Engineer: The target is an IrrE N-terminal-like domain-containing protein from unclassified Armatimonadota, possibly just one domain. Its site spans several helices, a strand and neighboring loops.

The target sequence: MVQAPARGRVIWKGARAERALRQVRDRPELPLTTFDPSEVLEQMRIERVPEVTAPVPCFIGDISPLACILYDDEGSGTVLIHSLLNDPQTPLAVMKLIATHELLHLVARPEIIEGKSVSHPPAFRELERERCPEKLEAWTWIWDELGWYLSIDSDNERTYVRRGWREIPRRVQA

The starting 63-residue minibinder: SRAKELKRLLTMMDEYFEAPRPADDDDDDDDDDDYIELSPRERREFFAMIRRFLREVRAFLRQ

Backbone model:
Amino acid sequence: MVQAPARGRVIWKGARAERALRQVRDRPELPLTTFDPSEVLEQMRIERVPEVTAPVPCFIGDISPLACILYDDEGSGTVLIHSLLNDPQTPLAVMKLIATHELLHLVARPEIIEGKSVSHPPAFRELERERCPEKLEAWTWIWDELGWYLSIDSDNERTYVRRGWREIPRRVQA
Amino acid sequence: SRAKELKRLLTMMDEYFEAPRPADDDDDDDDDDDYIELSPRERREFFAMIRRFLREVRAFLRQ
């Protein structure tokens, strides 16, 4: 199941990632959105993330996160979009955020900080804020409509969150 | 100022975005010390915090 707001964080490894990609590529869903996700992804690459010099494939399928990018040892990527977003009500702003976000993983790669992999290091966050003006609007819609999905580790009975979650408002004010 | 408020809201959003454990992490030991399981009461509290935050965002966007 998709983890609460860990969209675009997944860096799949080995046979699990390859199997998931094959399943989606073999039977991709047709777009039901008011836009074509592949066209939006290419538009965002050209307009916002020109550092990515080649088109990036995009497929829709039943994956775990709301979106992810899979990349190989050569640094190429493939974007996967969750079926839950494949709906006429999904705003274009959401797709623009997702496309920009996933492409930025090809520019600002995950870092190892204090022995742990960090998918969204400060450099990534700075680029995302600079290049995606839709961020607040898009995430508000995602939480309003899909918060139930993002917050569930299993069957609504178990939720795991980072230590210090109560202190988020205080830490940001500091 | 509006620019300062926007930066605060974006930072808050990033913090809430990273708070829940990613579902596709197996329960290996790499991250386990960073995450805790919430009781039902704590879960309700966490979601109430997020809903309150989203009210702030909506108010900001209406300006």

Analyst: All structures and binding effects here are computed rather than measured. Each step mutates the reference, the best binder so far, and is compared with it.

Engineer: Does R21Y+D26E make a better or a worse binder?

Analyst: A worse one, by prediction. In the binder's loop, R21 forms a salt bridge with target D153 and a backbone hydrogen bond with target Y160. Tyrosine instead rests against target H120, E26 loses the aspartate's bridge to target R16, and the pose shifts. Either mutation could be responsible, and neither is kept.

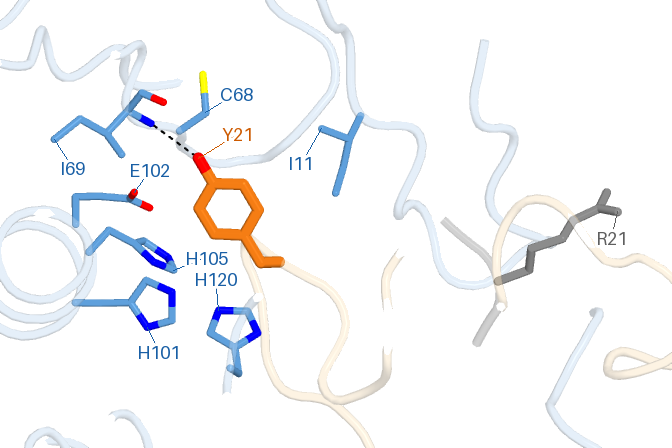
R21Y near target H101, H105 and H120, with the old binder overlaid on the new pose, the old side chain gray, the new orange and target residues blue. The close-ups each come from a single predicted structure, whose polar contacts are dashed; the text counts only contacts that most of the models share.

Engineer: Does binding survive Y16I intact?

Analyst: Yes, predicted binding is comparable. In the binder's first helix, tyrosine lies against target I168, which isoleucine only grazes. The ring appears dispensable, but the reference stays.

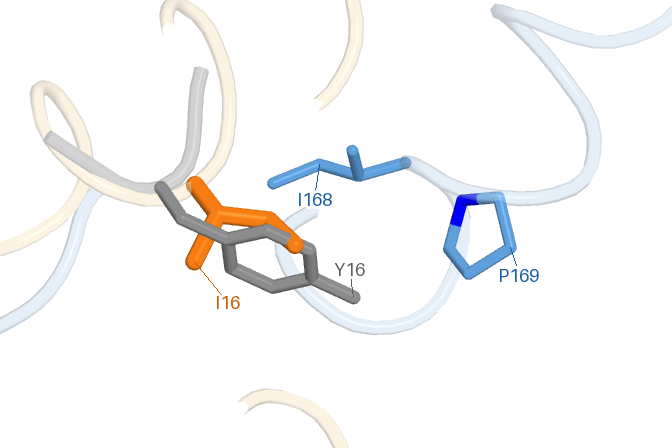
Y16I beside target I168 and P169.

Engineer: What's the verdict on F17P?

Analyst: Unfavorable: weaker predicted binding. Phenylalanine contacts target P5 and W139, whereas proline meets target W143 in a shifted pose. Binder A19 and R21 lose their backbone bonds to the target strand. Proline lacks an amide hydrogen and may distort the first helix.

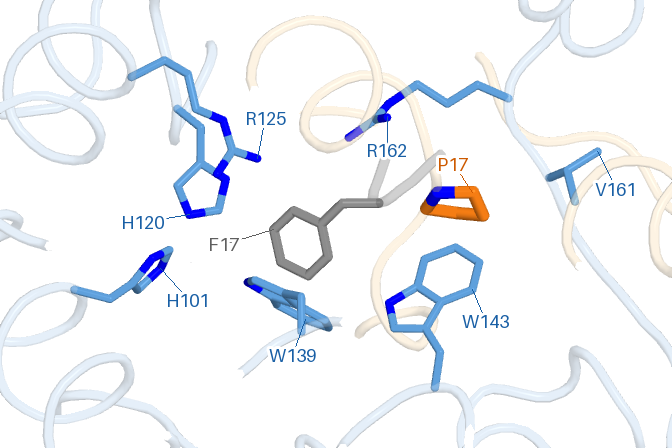
F17P near target W139, W143 and R162.

Engineer: Does P22E+I36Y reduce the binder's hold?

Analyst: No, the modelled hold is unaffected. Loop position 22 gives up only a glancing contact with target Q3. On the binder's strand, Y36 keeps the backbone bond to target V161 and adds packing and a hydrogen bond with target W165. With no net gain, the pair is dropped.

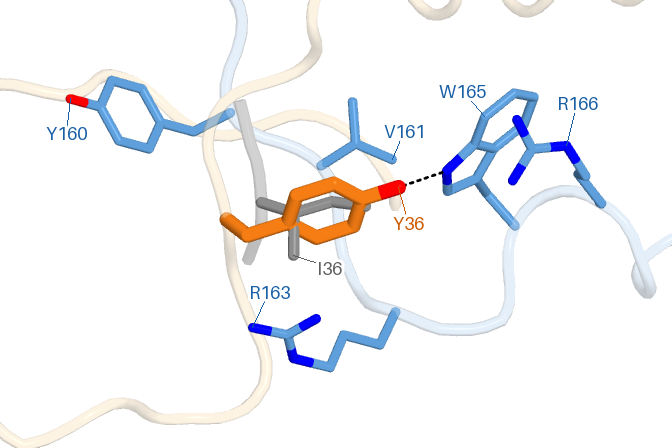
I36Y beside target V161, R163 and W165.

Engineer: What's the predicted effect of Y35Q+F46V?

Analyst: Negative. Strand residue Y35 lies against target V161 and R162, which glutamine hardly reaches. In the second helix, valine retains phenylalanine's contact with target W165 but loses V161. Backbone bonds from binder A19, R21 and D33 also disappear, so one or both rings may support the pairing with the target strand.

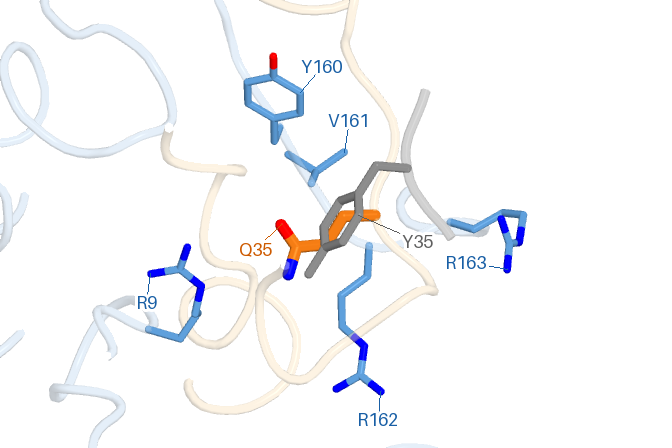
Y35Q beside target Y160, V161 and R162.

Engineer: Describe the change in predicted affinity from L61F.

Analyst: It holds steady. Near the second helix's end, phenylalanine settles against target L136, which leucine only skims. Binder L6 and F60 lose that same partner, suggesting an even trade, and L61 stays.

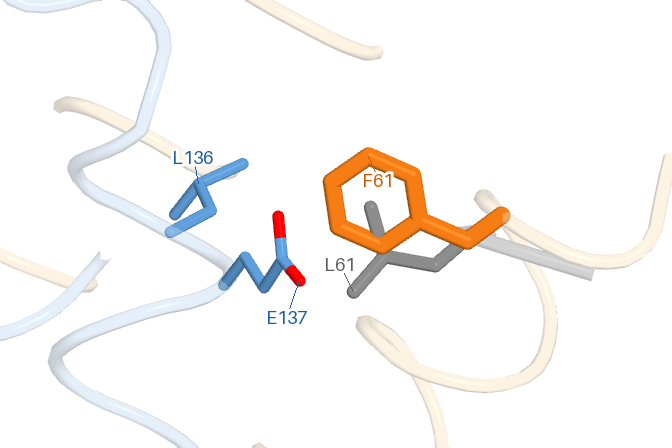
L61F beside target L136 and E137.

Engineer: Is the binder better or worse with Y16H?

Analyst: It is predicted to be worse. Histidine still contacts target I168, although binder I36 and M49 lose packing against target R163 and R166, respectively. Since isoleucine is tolerated here, hydrophobic character may matter more than a ring.

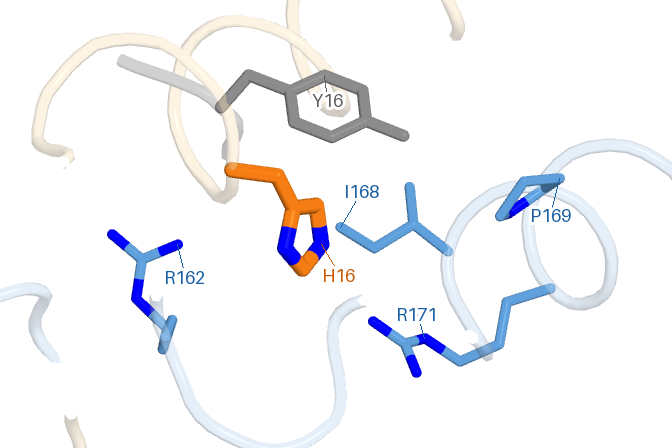
Y16H near target I168, P169 and R171.

Engineer: Does binding come through R8L intact?

Analyst: No, predicted binding weakens. At this first-helix position, arginine and leucine both merely brush target V172. Binder M12 loses target I168 while other contacts form, so the contacts offer no clear explanation.

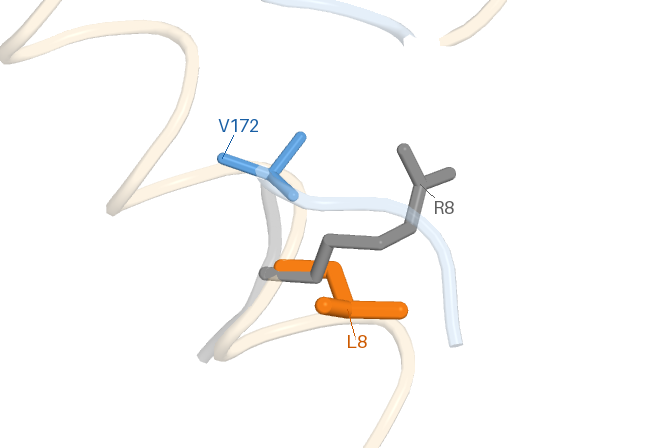
R8L beside target V172.

Engineer: What's the binding verdict on D29G+I36E?

Analyst: Favorable: stronger predicted binding, making this the new reference. Loop position 29 has no stable target contact before or after. E36 preserves isoleucine's backbone bond to target V161, adding a salt bridge with target R163 and a hydrogen bond to target W165. An acid plausibly suits this arginine-rich patch, but the glycine may contribute too.

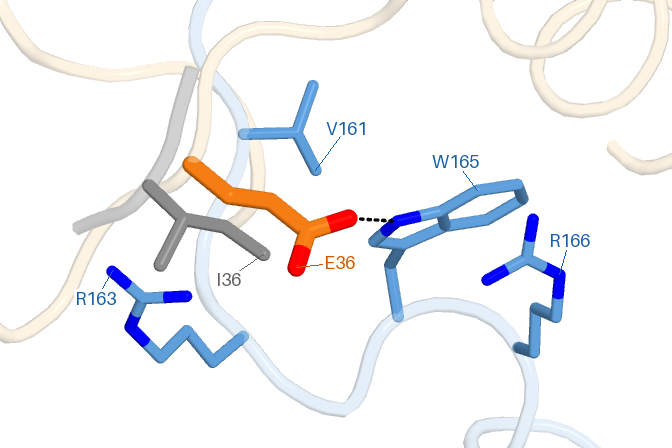
I36E beside target V161, R163 and W165.

Engineer: Does R21N+P22L loosen the hold on the target?

Analyst: Yes, the expected hold is reduced, so neither is kept. Asparagine trades arginine's links to target D153 and Y160 for a hydrogen bond to target H120, while position 22 remains peripheral. The pose shifts again. R21 may anchor the loop, though both of its replacements come with a second mutation.

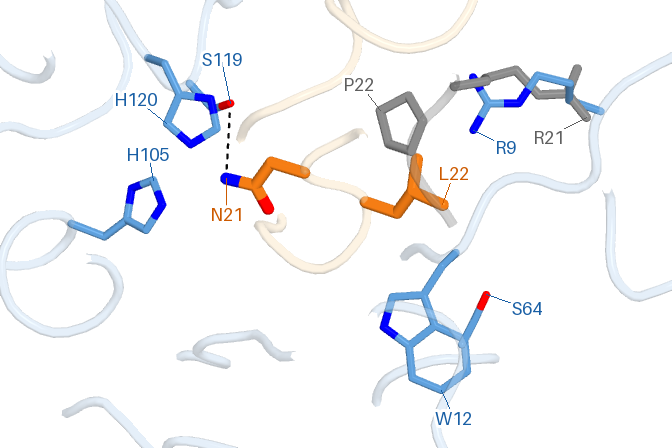
R21N+P22L near target R9, W12 and H120, with the old binder overlaid on the new pose.

Engineer: Briefly, what's the effect of M12A+Y35F?

Analyst: Strongly negative, by prediction. In the reference, first-helix M12 nestles among target I168, P169 and V172, and Y35 hydrogen-bonds to target R162. The mutant has no reliable pose, so its contacts are unknown. Losing methionine's nonpolar reach, tyrosine's hydroxyl or both could be the cause.

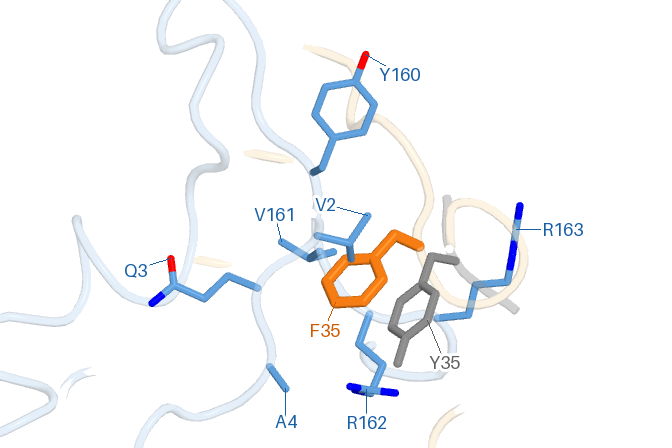
Y35F with target Y160, V161, R162 and R163.

Engineer: How does predicted affinity change with T11S+D14Q?

Analyst: It falls sharply. In the first helix, T11 hydrogen-bonds to target R129 and contacts target V172, while D14 forms a salt bridge with target K135. Both replacements make only faint contact, and the pose moves. Removing a negative charge beside basic residues is a plausible cost, but threonine's lost methyl group may also count.

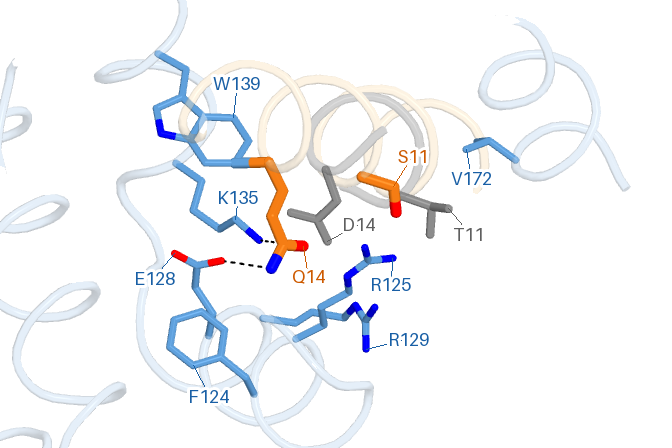
T11S+D14Q near target R125, R129, K135 and V172.

Engineer: Does F17T give a better or a worse binder?

Analyst: A better one in the prediction, and it becomes the reference. Phenylalanine contacts target H120 and W139 in the outgoing reference, and threonine keeps only W139. No new contact explains the gain. A smaller side chain may fit more easily while retaining the amide hydrogen that proline lacks.

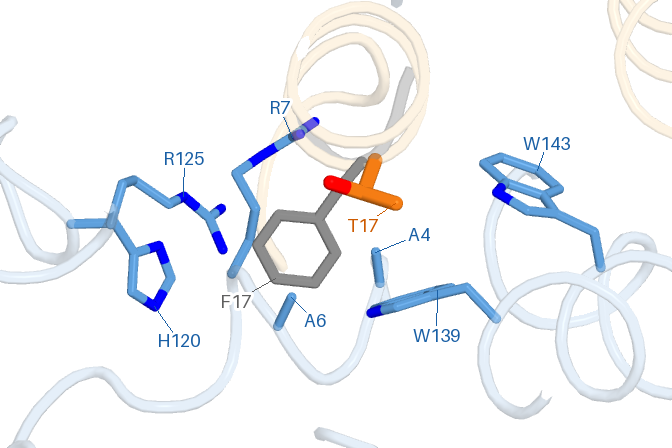
F17T near target H120, W139 and W143.

Engineer: Does binding survive R8L on this reference?

Analyst: No, computed binding weakens greatly. R8 only grazes target V172, yet the leucine variant has no dependable pose, so R8 stays. Contacts don't explain this. Arginine might help the helix or the charge balance of a binder with a very acidic loop.

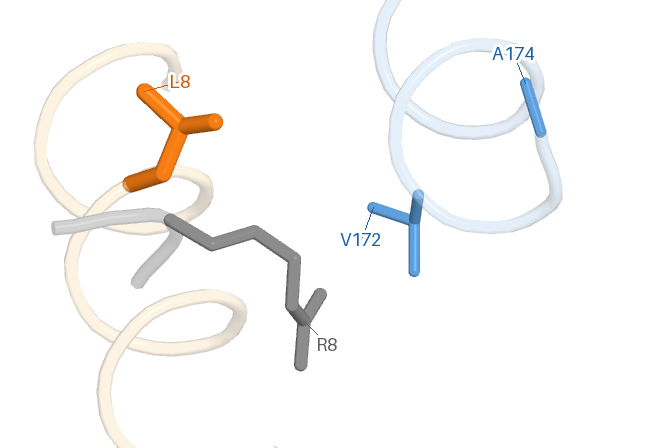
R8L with target V172 and A174.

Engineer: And the verdict on D33S+E36I?

Analyst: Indifferent: no real predicted change, so the reference stands. In the loop, serine keeps aspartate's backbone hydrogen bond to target R163. Isoleucine gives up the salt bridge to that arginine and the hydrogen bond to target W165, but still pairs with target V161. That cautions against crediting E36 alone for the earlier gain.

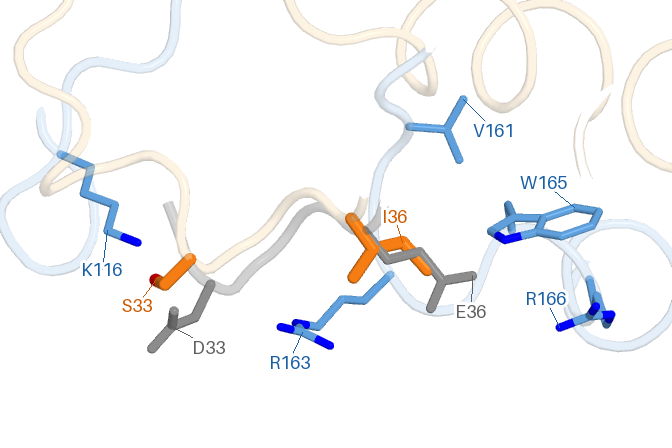
D33S+E36I near target K116, R163 and W165.

Engineer: Does E45F reduce how well the binder holds on?

Analyst: No, the modelled hold is about the same, and E45 stays. On the second helix, phenylalanine keeps the contact with target W165 but loses glutamate's salt bridge to target R166. Binder E36 picks up that arginine and binder D26 bridges to target R16, which may compensate.

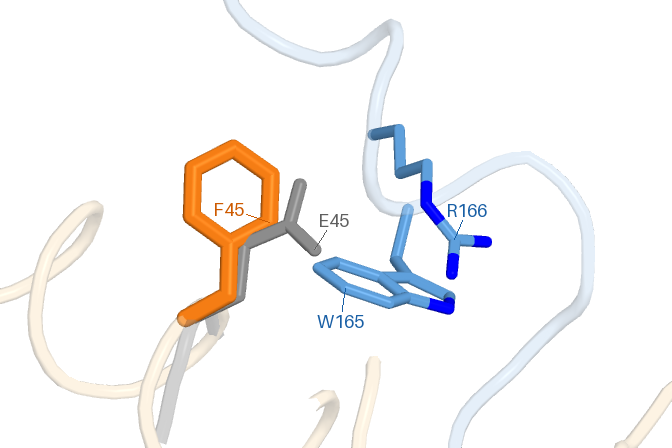
E45F beside target W165 and R166.

Engineer: Which design is best overall?

Analyst: The one carrying D29G+I36E and F17T, predicted to bind far better than the start, with a confidently modelled interface.

Its sequence: SRAKELKRLLTMMDEYTEAPRPADDDDDGDDDDDYEELSPRERREFFAMIRRFLREVRAFLRQ

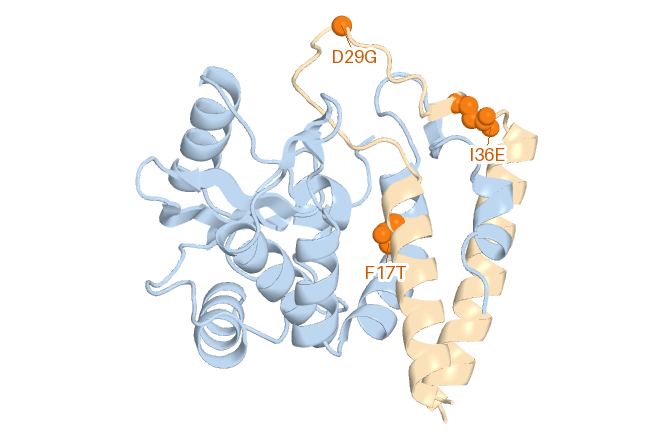
The final complex, with the target pale blue, the binder pale orange and side chains that differ from the start as orange spheres.

Engineer: What does this target want from a binder?

Analyst: The predictions favor nonpolar helix faces: binder L9, L10, M13 and V57 against target L136, M12 against target I168 and P169, and F46, M49, I50 and L54 over the surface bearing target W165 and W143. Around these, binder acids D14, E15 and E18 meet basic target residues. Between the helices, the favored designs pair their backbone with the target strand, with Y35 lying across it and R21 reaching target D153.

The predictions also favor a hydrophobic residue at binder position 16 and threonine at 17, while 36, 45 and 61 appear more permissive. They disfavor proline at 17, histidine at 16 and leucine at 8. Replacing T11, M12, D14, R21, Y35 or F46 also looks risky, though that evidence comes only from paired mutations.